Scientist: The target is the 50S ribosomal protein L7Ae-like protein from Bacillota.

Target sequence: MPERLHTDRKLIGTKQVLKALKAGQVAAVYVADDAAPMLREPLVEQCRDAGVEVIPVATMKELGKLCQIHVGAACAALLR

Starting nanobody, numbered sequentially along the chain: QVQLQESGGGLVQAGGSLRLSCAASGNSLGIWVFGWYRQAPGKERELVAGIMVGSHNIYADSVKGRFTISRDNAKNTVYLQMNSLKPEDTAVYYCAVQHANMQATMGRRPYWGQGTQVTVSS

Co-folded model of the target and the binder:
């Protein structure tokens, strides 16, 4: 599962993930459990409505590592 | 850095209404997520309502149909209209905002207001 984010076909960050979700371009979304509820809850709801898999990650720090970036991440999307 | 000023709290009888305001100032460019939370004594802080650019507004089940979150982009202000108030709505209400640019979700914590007391008498 962690190796799935070792790809060029990903988006990191809420703004780009939401845009890609609306365009039907997303295979799955990773969401950090310690992200703020006001960000996480609408994102998860939109994934559910679109039939997109939600993969929880314990912390934003861990998700940042999985995305191979130098900072934490609240969410990331795998593109189709 | 963002500064938040909540207003509109107070004492109201059950069945009444209040409108909370949260004005954001400072580096408010790029704020994409606004939320109202509340915390009653001895309880954990809970999300009451949220508004995020590009998504539907969300509400806690306990307030659906009674509370409405809205924003005025020109004033960089978020409101919480609270109708049909109940004694169990009594809490300190906090405004929270978060940037959501390409890297804003990388572990940045929300900015919080100081809170405004809402007290609903029976």
């Amino acid at each position: 599962m962690p190796e799935r984010l070792h790809t060029d076909r990903k988006l990191i960050g809420t703004k780009q993930v939401l845009k890609a979700l609306k365009a039907g371009q997303v295979a799955a979304v990773y969401v950090a459990d310690d992200a703020a509820p006001m960000l996480r809850e609408p994102l998860v709801e939109q994934c559910r409505d679109a039939g997109v898999e939600v993969i929880p990650v314990a912390t934003m720090k861990e998700l940042g590592k999985l995305c191979q970036i130098h900072v934490g991440a609240a969410c990331a999307a795998l593109l189709r | 850095q963002v500064q938040l000023q909540e207003s509109g709290g107070g004492l109201v009888q059950a069945g009444g209404s209040l409108r909370l305001s949260c004005a954001a100032s400072g580096n408010s460019l790029g704020i994409w997520v606004f939320g109202w939370y509340r915390q009653a004594p001895g309880k954990e802080r809970e999300l009451v309502a949220g508004i995020m650019v590009g998504s539907h507004n969300i509400y806690a089940d306990s307030v659906k149909g009674r509370f409405t979150i809205s924003r005025d982009n020109a004033k960089n202000t978020v409101y919480l209209q609270m109708n049909s108030l109940k004694p169990e709505d009594t809490a300190v209400y906090y405004c929270a905002v978060q940037h959501a640019n390409m890297q804003a979700t990388m572990g940045r914590r929300p900015y919080w207001g100081q809170g405004t007391q809402v007290t609903v008498s029976s």

All structures and binding effects here are computed, not measured. What does G54S with A100L do?

Colleague: It is predicted to diminish binding. The binder's Gly54, in CDR2, hydrogen-bonds through its backbone to target Lys22, while Ala100 in CDR3 grazes target Thr14 and Lys15. The mutant has no reliable placement, and either mutation could be responsible.

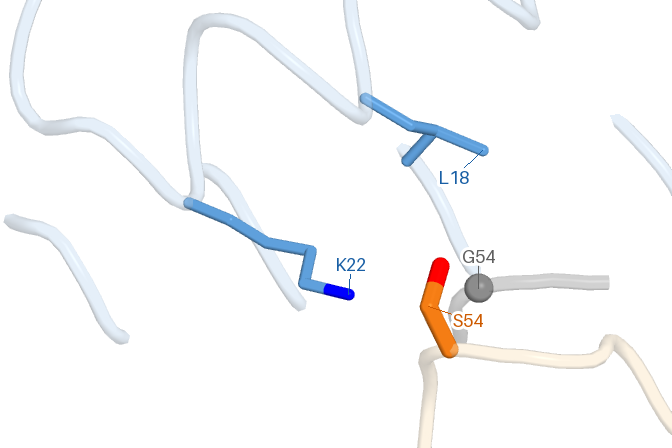
G54S beside target Leu18 and Lys22, with the old side chain gray, the new one orange and target residues blue. Dashes in these pictures mark polar contacts in a single prediction; the discussion ignores those that don't recur across predictions.

Scientist: What about M52L with T105N?

Colleague: That mutant is far inferior by the score. Met52 in CDR2 lies against the target's Thr14, Leu18, Leu39 and Pro42, whereas Thr105 in CDR3 makes only faint contacts. Branched leucine may fit that largely nonpolar patch less well than flexible methionine, but the binding mode is uncertain and the mutations aren't separated.

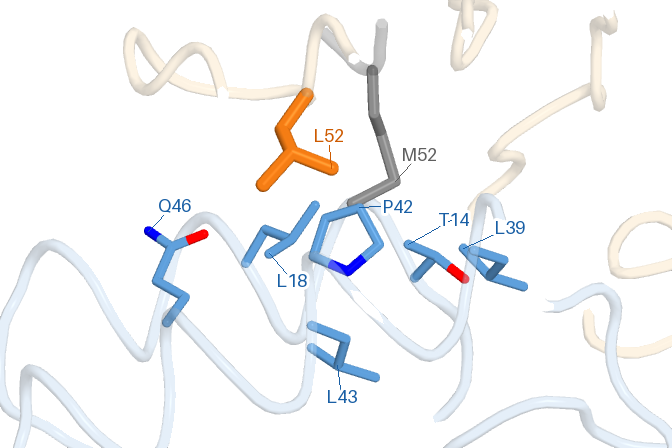
M52L with target Thr14, Leu18, Leu39 and Pro42.

Scientist: And F34L with A96P?

Colleague: They are predicted to diminish binding sharply. Phe34 in CDR1 brushes target Met38, and Ala96 at the base of CDR3 rests against it. Proline removes a backbone hydrogen-bond donor and leucine shrinks an aromatic side chain, so either might disturb the surface receiving Met38. No dependable complex emerges to check this.

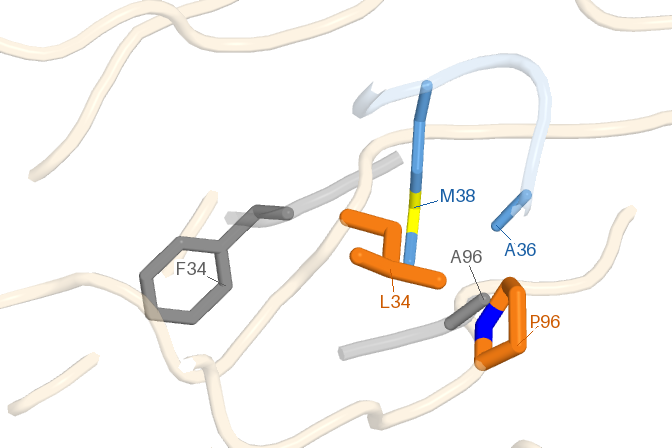
F34L and A96P laid onto the earlier pose, with target Ala36 and Met38.

Scientist: How does I58R fare?

Colleague: By the score, it is far inferior. Ile58 in CDR2 sits on target Pro42, and with arginine the binder finds no convincing position. I infer that a charged side chain is a poor substitute against proline's nonpolar ring, even with target glutamates nearby.

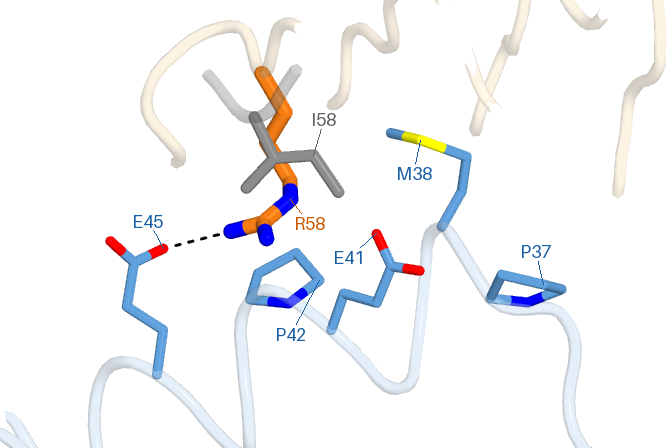
I58R with target Glu41, Pro42 and Glu45.

Scientist: What if M52L is paired with G54D?

Colleague: A large loss of binding is predicted. Aspartate might seem a natural partner for target Lys22, but no trustworthy model shows that pairing. Both mutants carrying M52L do badly, which casts suspicion on losing methionine's broad contact without isolating it.

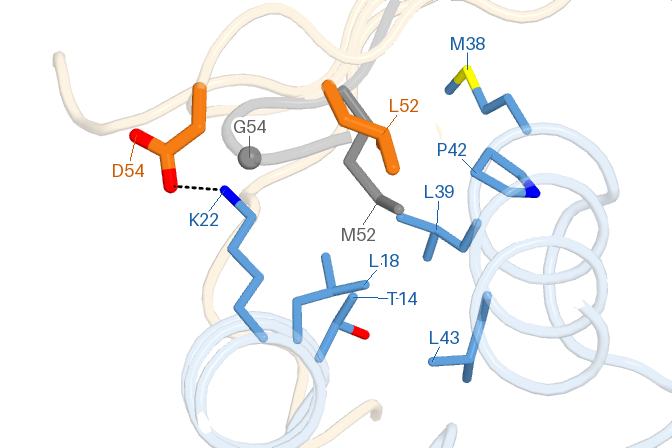
M52L and G54D with target Thr14, Leu18, Lys22, Leu39 and Pro42.

Scientist: Then T105R?

Colleague: It is predicted to diminish binding. The binder's Thr105 only skims the target's Leu39, Met60, Gly72 and Ala74, and the mutant cannot be placed with confidence. Perhaps this uncharged patch accommodates a small threonine more easily than a long, charged arginine.

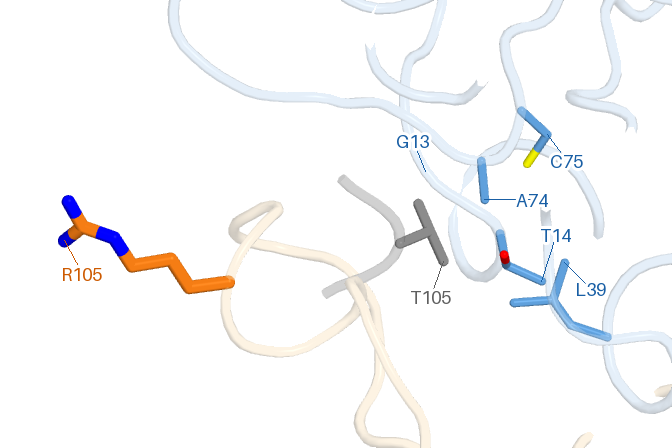
T105R laid onto the earlier pose, with target Thr14, Leu39 and Ala74.

Scientist: What does A100F do?

Colleague: The score is essentially unchanged. Phenylalanine turns alanine's glancing contact with target Thr14 and Lys15 into real packing, yet brings no clear gain, possibly because those polar residues offer a ring little burial. The binder keeps Ala100.

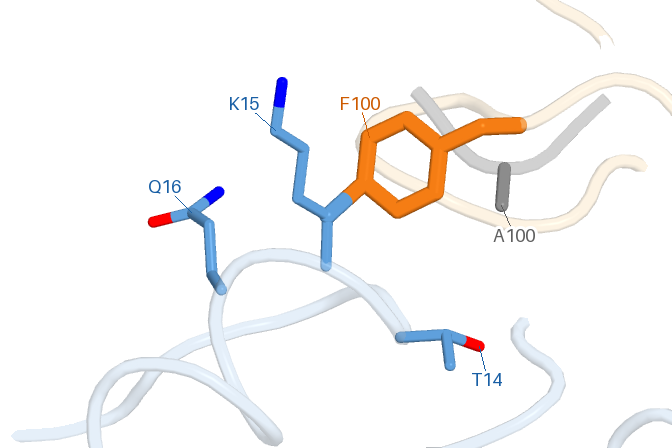
A100F with target Thr14, Lys15 and Gln16.

Scientist: And G54S with T105P?

Colleague: This pair is far inferior by the score, and its docking is unresolved. Serine restricts the backbone at the binder's link to target Lys22, and proline stiffens CDR3. Either could distort a contacting loop.

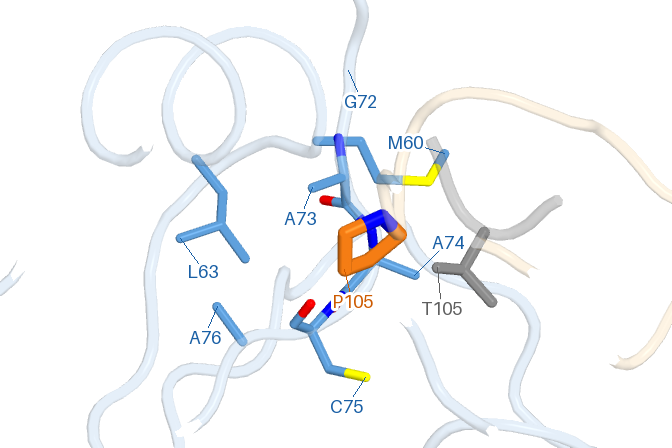
T105P laid onto the earlier pose, with target Met60, Gly72 and Ala74.

Scientist: How about G54R with I58N?

Colleague: Together they are predicted to diminish binding. Arginine brings positive charge toward target Lys22, while asparagine replaces the nonpolar partner of target Pro42. Both are plausible liabilities, though the modelled placement is too uncertain to show either.

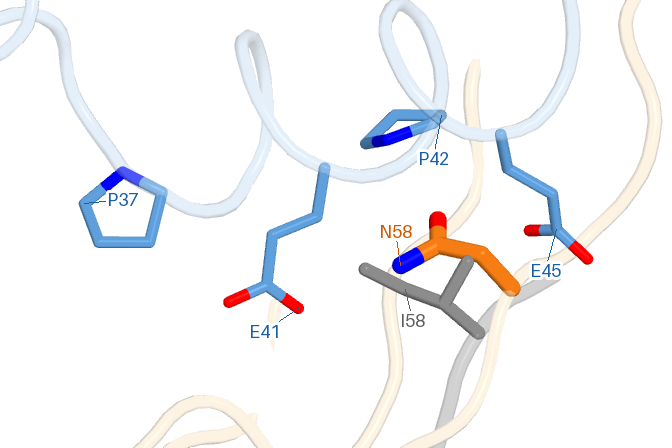
I58N with target Pro37, Glu41, Pro42 and Glu45.

Scientist: What happens with R108E?

Colleague: It is predicted to boost binding, so it is carried forward into the best design so far. Neither arginine nor glutamate at this CDR3 position touches the target consistently, so contacts don't explain the gain. An effect on loop shape or long-range electrostatics is only conjecture.

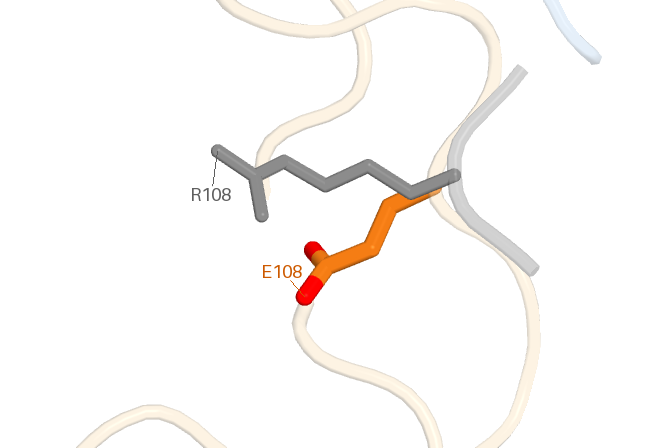
R108E, with no target residue close enough to be drawn.

Scientist: On that background, what about S55L with T105K?

Colleague: The mutant is far inferior by the score and has no settled binding mode. Leucine cannot make the hydrogen bond from Ser55 in CDR2 to target Gln46. Lysine puts a long, charged side chain where Thr105 now grazes target Val71 and Gly72. Either could account for the loss.

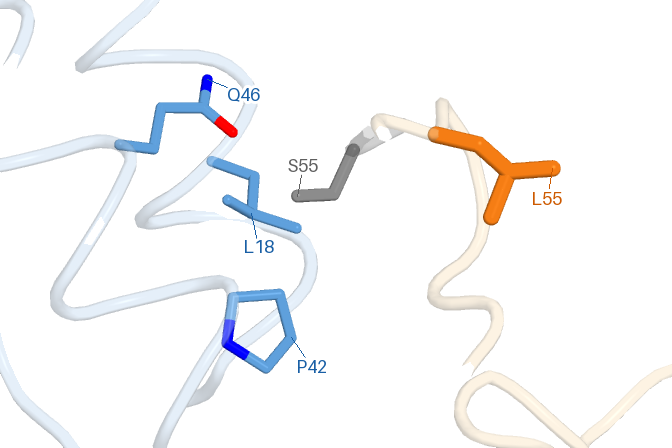
S55L laid onto the earlier pose, with target Leu18, Pro42 and Gln46.

Scientist: And W32D?

Colleague: Predicted binding stays about level. Trp32 in CDR1 lies along target Lys15, and aspartate forms a salt bridge with that lysine instead. The binder's Gln98 also gains contact with target Met38. The new interactions seem to roughly repay the lost aromatic packing, and Trp32 is retained.

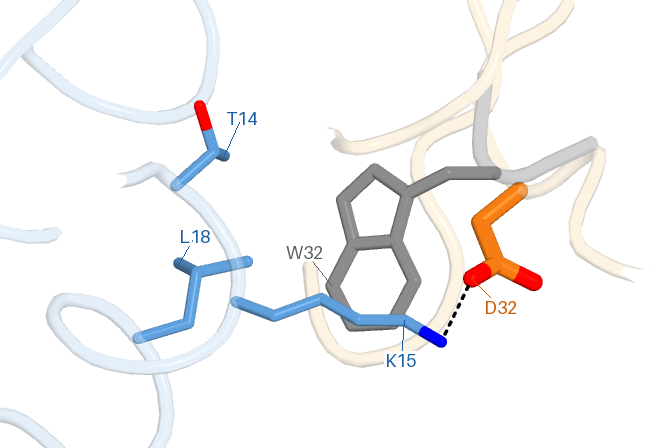
W32D with target Thr14, Lys15 and Leu18.

Scientist: What does G54R do alone?

Colleague: It is predicted to diminish binding greatly. Glycine's backbone bond to target Lys22 gives way to a complex that can't be modelled reliably. Repulsion between arginine and that lysine is a reasonable inference.

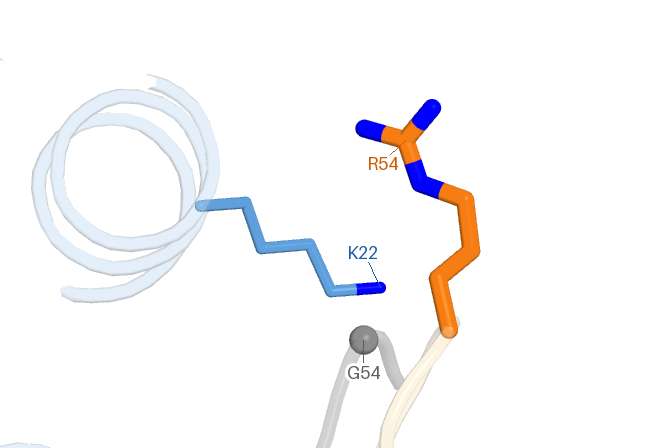
G54R beside target Lys22.

Scientist: How does V53P with I58Y compare?

Colleague: It is superior by the score and becomes the best design so far. Proline at CDR2 position 53 only brushes target Leu18, as valine does. Tyr58 keeps isoleucine's contact with target Pro42 and extends it to Glu41, as a broad ring against a helix can. The binder's Leu47 also reaches target Glu41, and its Met106 meets target Thr14, although Gly54 loses its bond to Lys22. Tyrosine is the more visible change, but proline may contribute by shaping the loop.

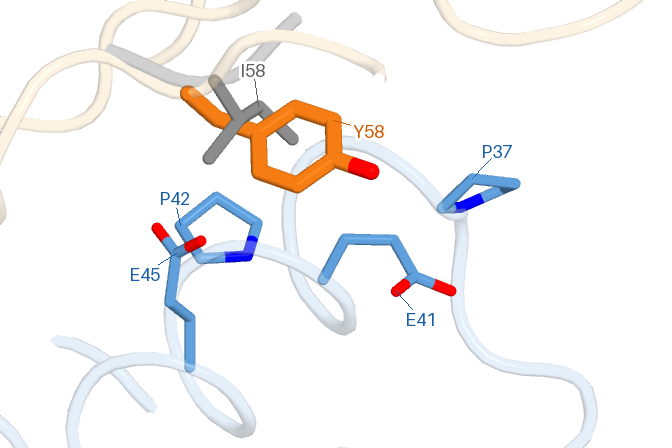
I58Y with target Pro37, Glu41, Pro42 and Glu45.

Scientist: What about S55N with M106F?

Colleague: That combination is predicted to diminish binding. Ser55 by now only skims target Leu18, Pro42 and Gln46, and asparagine has no lasting contact. In CDR3, Met106 nestles against target Gly13, Thr14 and Ala74, whereas phenylalanine meets Gly72 instead.

The binder's His56, Tyr58 and Met102 gain contacts with target Gln46, Glu45 and Gln16, respectively. However, Trp32 leaves target Lys15, and Met52 leaves target Thr14 and Leu39. The interface appears to shift, trading central packing for contacts with polar residues.

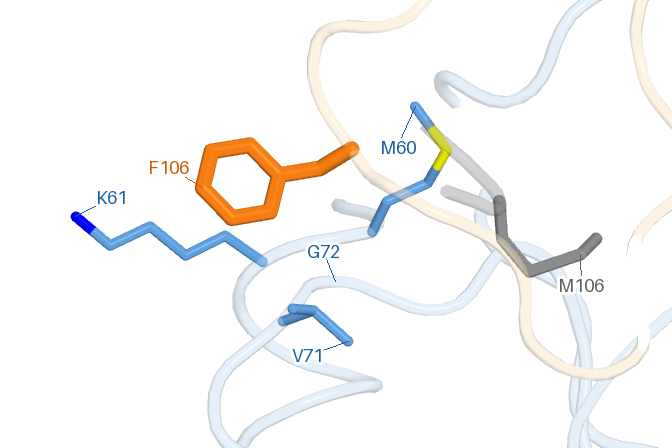
M106F, with the old binder laid onto the new pose, beside target Met60, Val71 and Gly72.

Scientist: And Y58E with V97A?

Colleague: By the score, this mutant is far inferior, with no credible placement. Glutamate removes the ring covering target Glu41 and Pro42 and brings negative charge near Glu41 and Glu45. That looks the likelier cause, since Val97 in CDR3 scarcely reaches target Met38, but shrinking the valine could also unsettle the loop.

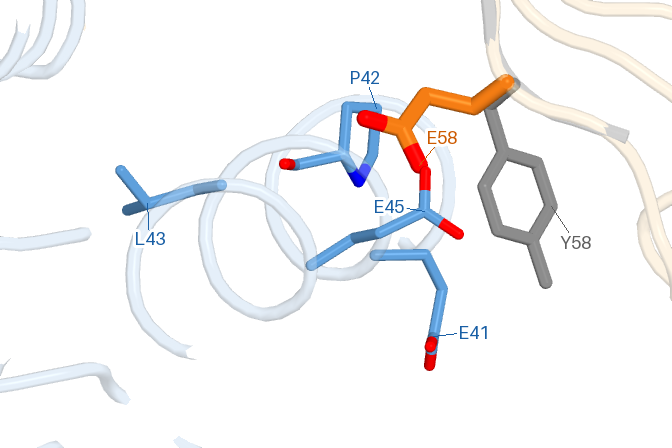
Y58E laid onto the earlier pose, with target Glu41, Pro42 and Glu45.

Scientist: What does V33A with G54L do?

Colleague: It is predicted to boost binding, and both mutations are kept. Where Gly54 only grazes the target, leucine lies against Leu18, Lys19 and Lys22, plausibly because it suits Leu18 and the lysines' hydrocarbon stems. In CDR1, alanine loosens Val33's contact with target Met38 and Leu39, and the binder's Ala96 also loses its packing against Met38. The added contacts suggest leucine drives the gain, but it isn't tried alone.

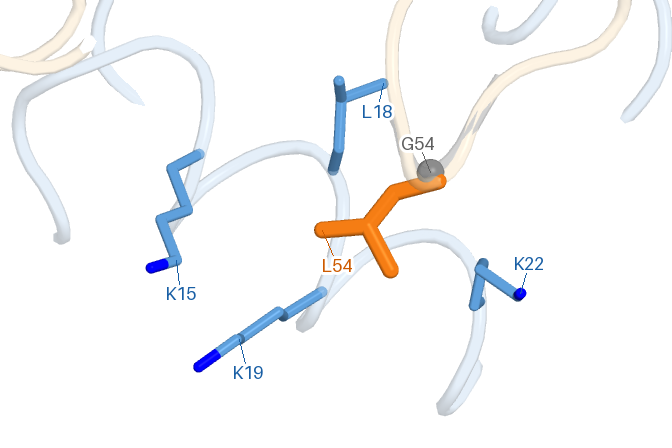
G54L with target Lys15, Leu18, Lys19 and Lys22.

Scientist: Which design is best overall?

Colleague: The one carrying V33A, V53P, G54L, I58Y and R108E. It is far superior to the start by the score, with a moderately confident predicted interface.

Final sequence: QVQLQESGGGLVQAGGSLRLSCAASGNSLGIWAFGWYRQAPGKERELVAGIMPLSHNYYADSVKGRFTISRDNAKNTVYLQMNSLKPEDTAVYYCAVQHANMQATMGERPYWGQGTQVTVSS

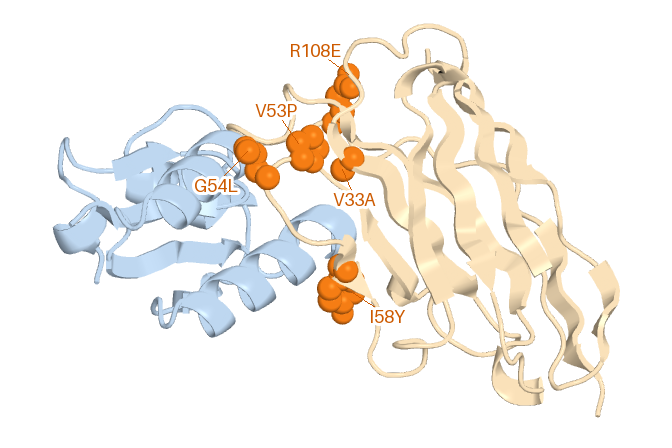
The final complex, with the target pale blue, the binder pale orange and side chains that differ from the start as orange spheres.

Scientist: What does this target want from a binder?

Colleague: The predictions favor nonpolar and aromatic side chains across its helices. In CDR2, that means flexible Met52 against target Thr14, Leu18, Leu39 and Pro42, Leu54 against Leu18, Lys19 and Lys22, and Tyr58 over Glu41 and Pro42. The framework matters too: Tyr37 and Leu47 cover target Pro37 and Met38, with Tyr37 hydrogen-bonding to the Met38 backbone. In CDR3, Gln98 and Pro110 rest on target Leu39 and Ala36.

Polar links complete the modelled interface, from the binder's Ser55 to target Gln46 and from framework Lys64 to target Glu45. Target Lys15 accepts either tryptophan or aspartate at binder position 32, and glutamate is favored over arginine at 108 despite making no steady contact.

The predictions argue against arginine at binder positions 54, 58 and 105, and extra bulk at 100 earns nothing clear. On the weaker evidence of paired mutations, they also discourage replacing Met52, Ser55 or Met106, putting asparagine or glutamate at 58, and introducing proline at 96 or 105.